Side-chain swaps in a minibinder against a Boseongicola acetyltransferase

The starting design was an 83-residue minibinder that set its β-sheet and an adjoining helix against a GNAT family N-acetyltransferase from an unclassified Boseongicola. All complexes described here were modelled, and the binding outcomes are predictions drawn from them, not measurements.

Target sequence: MHSSRPVSFAGADRLIVPWVAQRIGMAPEDFRECTAMGVRMGDELLCGVVFNEFRPARFGSSMQATIVQERPGWATRTTLRDMFRYPFEQMGVVRLWVSTSRRNRRARRLAERLGFRLEGVARRAWDGQTDAHILSMFPEECRWTDRGRGQENGKEVRAEAA

Starting binder sequence: MLKPFKILEAIKKEPKDGVIEYNLKIEMEGEIYYVSVDYDLDTGEASFLPNEDPEELDSNPVLPYLDPKEAVEKAEEYLEENS

Co-folded model of the target and the binder:
Amino acid sequence: MHSSRPVSFAGADRLIVPWVAQRIGMAPEDFRECTAMGVRMGDELLCGVVFNEFRPARFGSSMQATIVQERPGWATRTTLRDMFRYPFEQMGVVRLWVSTSRRNRRARRLAERLGFRLEGVARRAWDGQTDAHILSMFPEECRWTDRGRGQENGKEVRAEAA
Amino acid sequence: MLKPFKILEAIKKEPKDGVIEYNLKIEMEGEIYYVSVDYDLDTGEASFLPNEDPEELDSNPVLPYLDPKEAVEKAEEYLEENS
Repeated sequence: MHSSRPVSFAGADRLIVPWVAQRIGMAPEDFRECTAMGVRMGDELLCGVVFNEFRPARFGSSMQATIVQERPGWATRTTLRDMFRYPFEQMGVVRLWVSTSRRNRRARRLAERLGFRLEGVARRAWDGQTDAHILSMFPEECRWTDRGRGQENGKEVRAEAA
Repeated sequence: MLKPFKILEAIKKEPKDGVIEYNLKIEMEGEIYYVSVDYDLDTGEASFLPNEDPEELDSNPVLPYLDPKEAVEKAEEYLEENS
């Protein structure tokens, strides 16, 4: 019997990565090293996300997400928690970011509704001609996970030990 | 298949960046749901977006059964009748 509720899943990168790439006009191999998740309802894939561009730095790491919503209705308490636990809890990044064509208002609005904030415009970055909007989210800003584990900020200010 | 629904309450937000956001309380098949829909003033297209309120997230799975343009139209009718 097919489920009438959305369910997140992992371990299907061979399905999800090409599915996402096709919808944004990208070659799947251009994600390079990546991990993907999907949200399905029954046999229908409603949403796919590809995480890539993991970049460590002195005070933490960052990662890119590419989120494609084929159909609405995928975003529940559980599916959103699962989607954002991977970057913020499992990978422990201090910054998750998304990129969208400046012409794609729907994609920008989706990112904003998920809690991403516009941080800038990357000139010609979308496809070599079109500017990209860059939106980002920090673990302490994410409403979909437990409190920001593995990151120290925001709630307390501690003097550095002498 | 699209399913019939009724607007019980509607909040129309101030236009921002060429988009009007509606937050709706609807009744569908005897149950109450909360949905959010955007109307793009430039293109005339409507689209559902995930509800931001954690207590209302469980409404999102009904969205495939609803037409977003119909939701905007019904919301405007409701607001006019209840202004």

The sheet faced an arginine-rich helical stretch of the target. Binder Asp40 and Asp42 formed salt bridges with target Arg105, Glu45 with Arg106, Glu21 and Asp38 with Arg109, and Glu21 and Glu52 with Arg113, which also hydrogen-bonded to binder Ser36. In the loop after the sheet, Leu49 and Pro50 nestled around target Leu110. The binder's first helix extended the interface, placing Leu57 against target Arg77, Leu80 and Trp144, and Asn60, Pro61, Leu63 and Pro64 along the target segment from Arg71 to Thr76. Each mutant was made from, and compared with, the best design so far.

1. The swap P64W, in the binder's first helix, was predicted to leave binding about the same. Proline had rested on target Pro72 and Gly73, with a backbone hydrogen bond to Arg71. Tryptophan exchanged these for packing against target Met41, Glu44, Leu46 and Arg71. Gains and losses apparently balanced, and the starting design was retained.

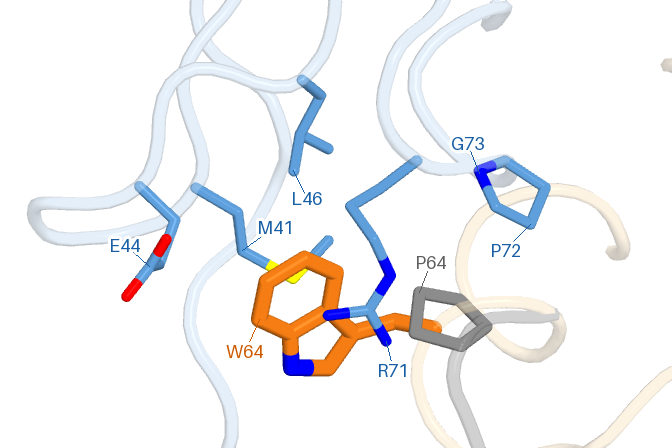
P64W near target Met41, Arg71 and Pro72, with the old side chain in gray, the new one in orange and target residues in blue. In every panel, a dashed line is a polar contact in that particular model; the text goes by what most predictions agree on, which may be fewer bonds.

2. L57K, in the same helix, made little difference to predicted binding and was not kept. Lysine only grazed target Arg77, giving up leucine's hydrophobic contacts with Leu80 and Trp144. Binder Pro54 and Glu56 picked up contacts with that arginine, however, which may have compensated.

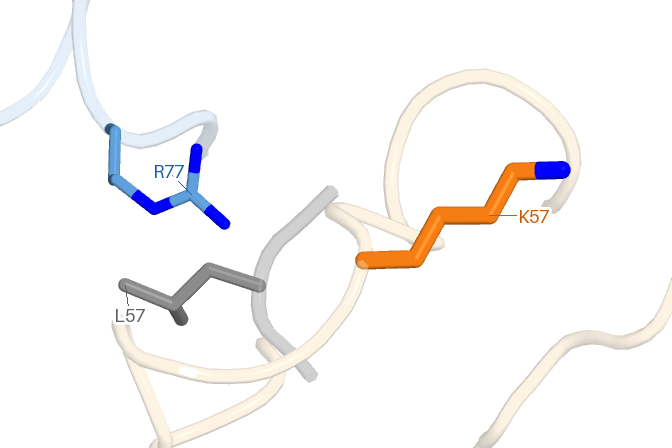
L57K beside target Arg77, with the old binder laid onto the new pose.

3. In the third strand, D38E was predicted to impair binding severely. Aspartate had lain against target Arg109 in a salt bridge, whereas the mutant could not be placed reliably on the target. Since glutamate has the same charge and is just one methylene longer, the position of the carboxylate probably mattered.

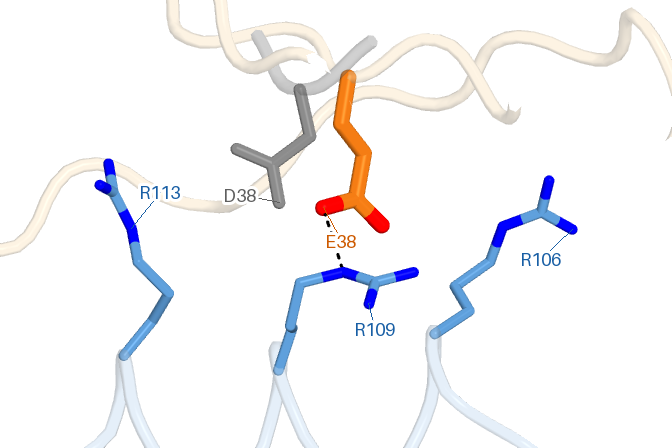
D38E with target Arg106, Arg109 and Arg113.

4. The loop swap P50V was predicted to diminish binding. Proline had fitted against target Ala75 and Leu110 while its backbone hydrogen-bonded to Arg113. With valine, the binding arrangement became uncertain. Both residues are small and nonpolar, suggesting that proline's ring also held the loop in a useful shape.

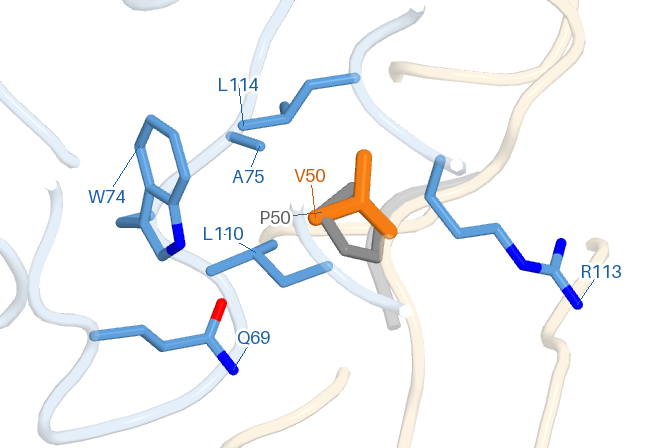
P50V among target residues including Ala75, Leu110 and Arg113.

5. Shortening the neighbouring side chain with L49A was predicted to impair binding. Leucine had contacted target Arg109, Leu110 and Arg113, a reasonable setting because arginine has a hydrocarbon stem beneath its charged tip. Alanine was presumably too short to fill this space, although the model was too uncertain to show its contacts.

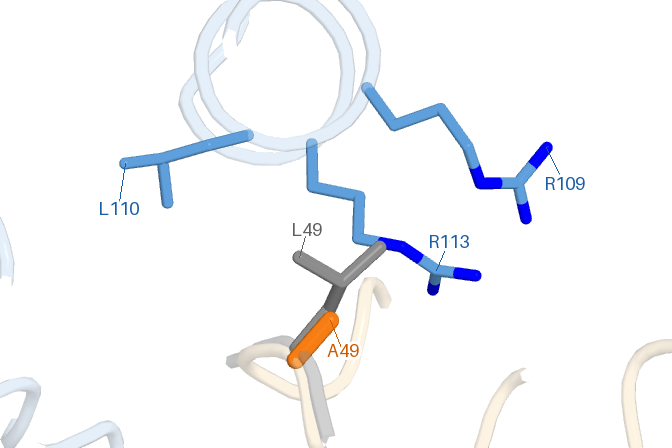
L49A with target Arg109, Leu110 and Arg113.

6. S36E, in the third strand, was predicted to diminish binding. Serine's hydrogen bond to target Arg113 became a salt bridge with added packing, so the contacts alone did not explain the loss. Binder Glu21 and Glu52 already engaged that arginine, and another acid may have crowded them.

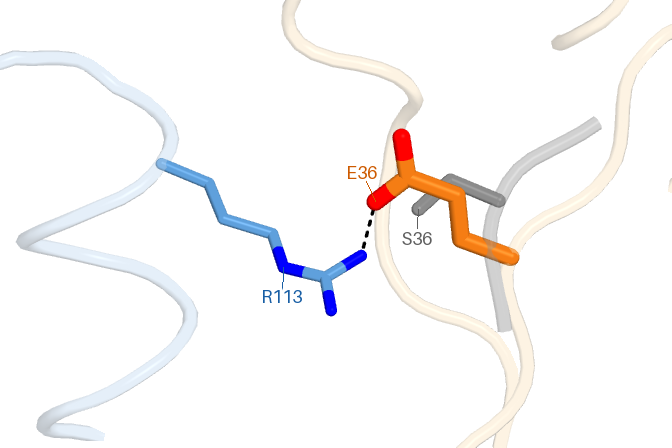
S36E beside target Arg113.

7. Together, the sheet swaps E21Y, D38S and D40P were predicted to impair binding greatly. They removed acidic partners of target Arg105, Arg109 and Arg113, and no dependable complex emerged. Proline can also disrupt a strand's hydrogen bonding, but the damage could not be assigned to any one swap.

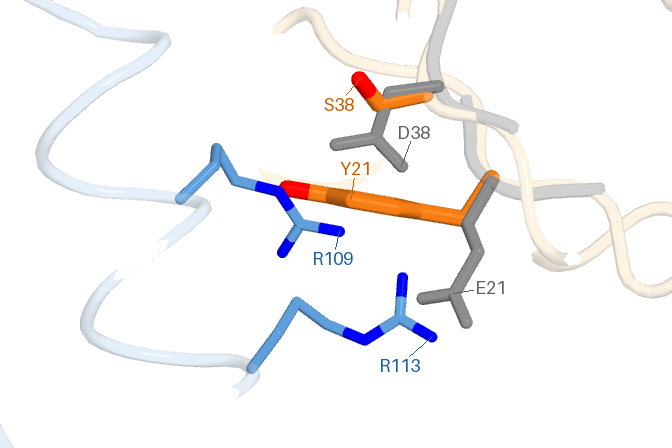
E21Y and D38S near target Arg109 and Arg113, with the mutant laid onto the earlier design's pose.

8. A mutant combining E21R and F48W in the sheet with L49Y in the loop was predicted to diminish binding sharply. The original residues had touched target Pro72, Arg109, Leu110 and Arg113, but the mutant's placement was unresolved. A positive charge facing arginines and bulkier rings at packed positions were both plausible causes. The starting design remained the best design so far.

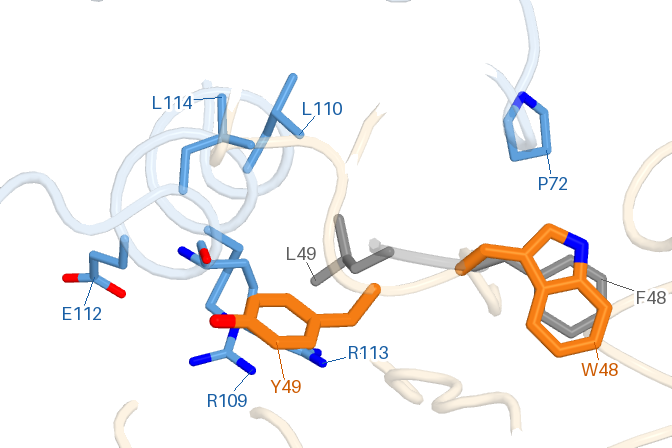
L49Y and F48W near target Pro72, Leu110 and Arg113, with the mutant laid onto the earlier design's pose.

9. P64A, in the first helix, was predicted to boost binding greatly. Alanine kept the backbone hydrogen bond to target Arg71 and contacted Met41 instead of Pro72 and Gly73, while binder Leu57, Asn60 and Leu63 shed some packing. Tryptophan had also reached target Met41, but without that bond. A small, helix-friendly residue may have let the segment settle more comfortably. This mutant became the best design so far.

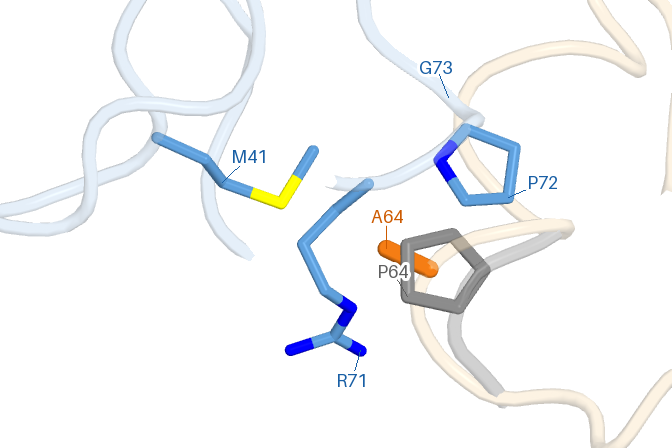
P64A with target Met41, Arg71, Pro72 and Gly73.

10. Reversing a loop charge with D17R was predicted to impair binding severely. In the best design so far, Asp17 made a backbone hydrogen bond to target Arg105. Arginine lost it and formed a salt bridge with target Glu112, but also came close to Arg108. Repulsion from this basic surface probably outweighed the new pairing.

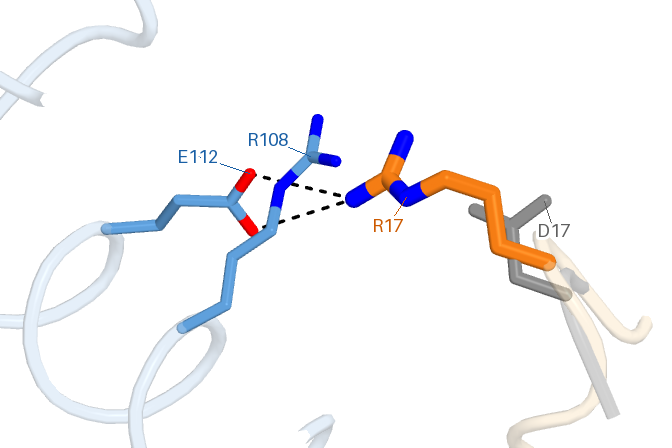
D17R with target Arg108 and Glu112.

11. E45F, in the fourth strand, was predicted to diminish binding. The salt bridge to target Arg106 disappeared, and phenylalanine found no lasting partner. Binder Leu57 gained packing on target Thr76 and Leu80, seemingly too little to make up for the missing charge.

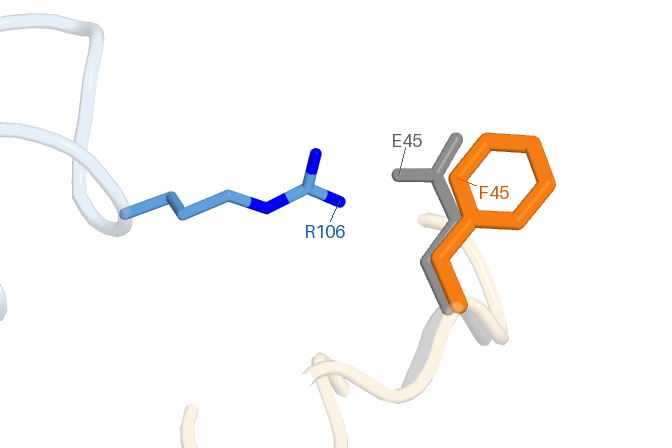
E45F beside target Arg106.

12. In the first helix, L63Q was predicted to improve binding. Glutamine lay against target Pro72 just as leucine had, and binder Val19 lost a contact with target Arg109, so the contacts offered no clear explanation. A polar side chain may simply have suited this site better. The swap was carried forward alongside P64A.

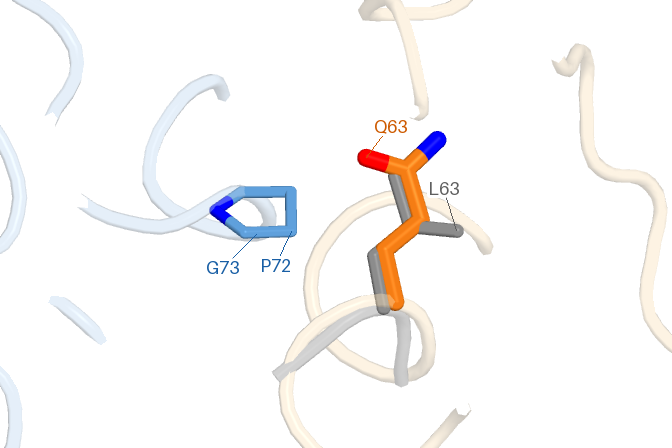
L63Q with target Pro72 and Gly73.

13. Predicted binding was essentially unchanged by S36W and S47V in the sheet combined with P54E in the first helix. Trp36 leaned on target Arg113 in place of serine's hydrogen bond, and Val47 maintained contact with target Arg106. Glu54 traded a backbone hydrogen bond to target Arg77 for salt bridges with Arg77 and Arg149. The new pairings brought no net benefit, and none of the swaps was kept from this mutant.

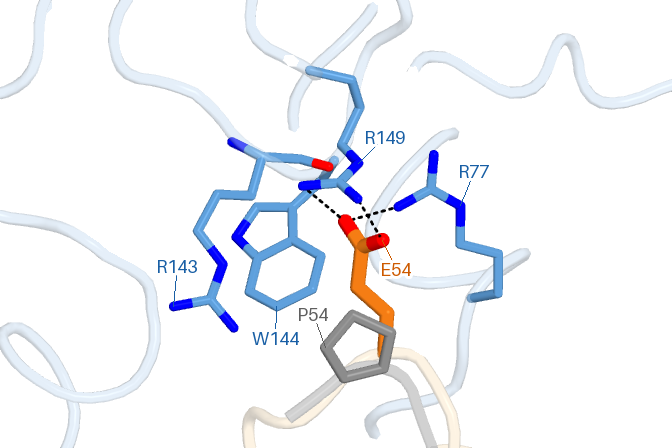
P54E with target Arg77, Arg143, Trp144 and Arg149.

14. The loop swap N51D was predicted to impair binding. Asparagine and aspartate each only brushed target Arg113. Elsewhere, binder Ser36 lost its hydrogen bond to that arginine, while new contacts included a salt bridge from binder Asp58 to target Arg77. The cost may therefore have been indirect, arising from a shift in how the binder sat.

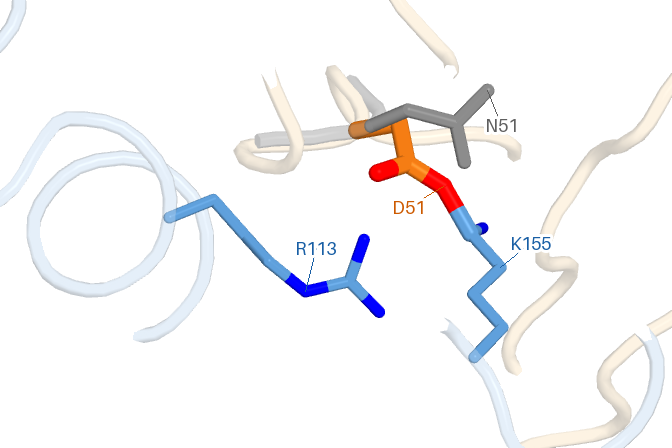
N51D with target Arg113 and Lys155, the old binder being laid onto the new pose.

15. K16E, a charge reversal in a loop, had no appreciable effect on predicted binding and was set aside. Neither residue touched the target consistently. Added negative charge evidently offered little without a partner within reach.

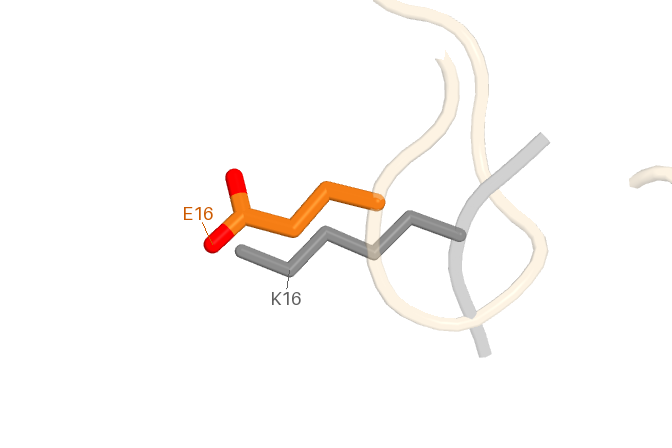
K16E, with no target residue close enough to be drawn.

16. Combining F48M in the fourth strand, P50K in the loop and P54L in the first helix was predicted to diminish binding greatly. The replaced residues had provided backbone hydrogen bonds to target Gln69, Arg113 and Arg77, plus packing on Pro72, Ala75 and Leu110. The mutant had no well-defined placement. Losing both prolines may have loosened the backbone, and lysine may have repelled target Arg113, but these effects were not separated.

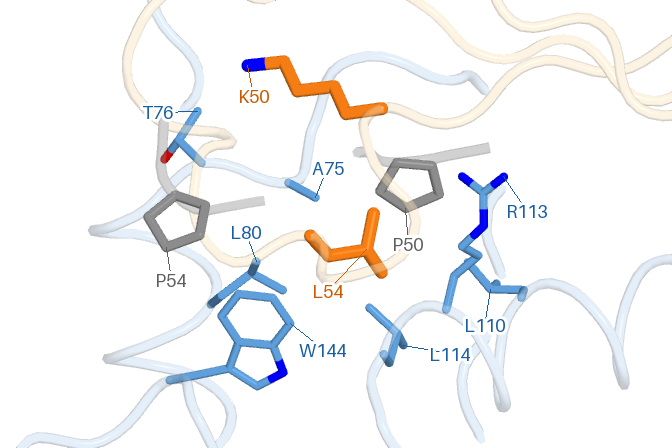
P50K and P54L near target Ala75, Leu110, Arg113 and Trp144, with the mutant laid onto the earlier design's pose.

17. S47W in the fourth strand, with P54E and E56W in the first helix, was predicted to improve binding. Trp47 spanned target Arg105 and Arg106, where serine had touched only the latter, consistent with the tendency of aromatic rings to lie against arginine. Glu54 replaced a backbone hydrogen bond to target Arg77 with a salt bridge, and position 56 still made no persistent contact. Binder Glu52 gained packing on target Trp144 but lost a salt bridge to Arg143. No single swap could be credited, and all three were kept.

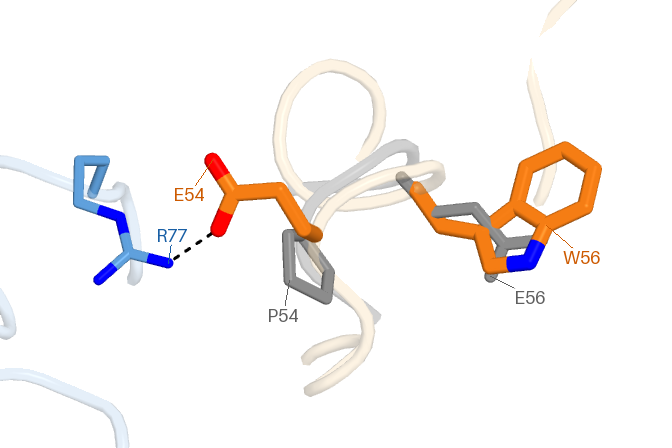
P54E and E56W with target Arg77.

The best design overall thus carried S47W, P54E, E56W, L63Q and P64A. Together, these swaps were predicted to boost binding greatly over the starting design, and the interface was modelled with confidence.

Final binder sequence: MLKPFKILEAIKKEPKDGVIEYNLKIEMEGEIYYVSVDYDLDTGEAWFLPNEDEEWLDSNPVQAYLDPKEAVEKAEEYLEENS

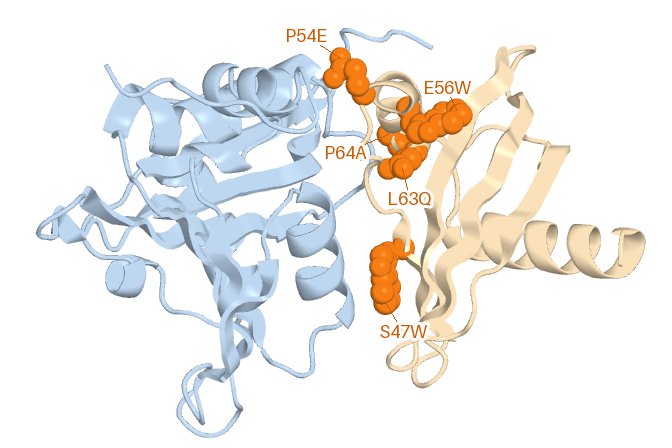
The final complex, with the target in pale blue, the binder in pale orange and side chains that differ from the start as orange spheres.

Against this target, the predictions favored well-placed acids facing the arginine-rich helix. Binder Glu21, Asp38, Asp40, Asp42 and Glu52 supplied the salt bridges to target Arg105, Arg109 and Arg113. Position 38 preferred aspartate to glutamate, position 36 preferred serine to another acid, and Asp17 and Glu45 were worth retaining. Beside this charged network, Phe48, Leu49 and Pro50 provided nonpolar packing on target Pro72, Ala75 and Leu110, where leucine's bulk and proline's ring both appeared important.

In the binder's first helix, the predictions favored a small alanine at position 64, against target Met41, and a polar glutamine at 63, while position 57 tolerated lysine. Tryptophans at 47 and 56 with glutamate at 54 were supported only as a set. The changes to avoid were placing positive charge near the arginine-rich helix, removing the acids paired with it, adding acids around the already engaged target Arg113, and disturbing the binder loop from Leu49 to Asn51.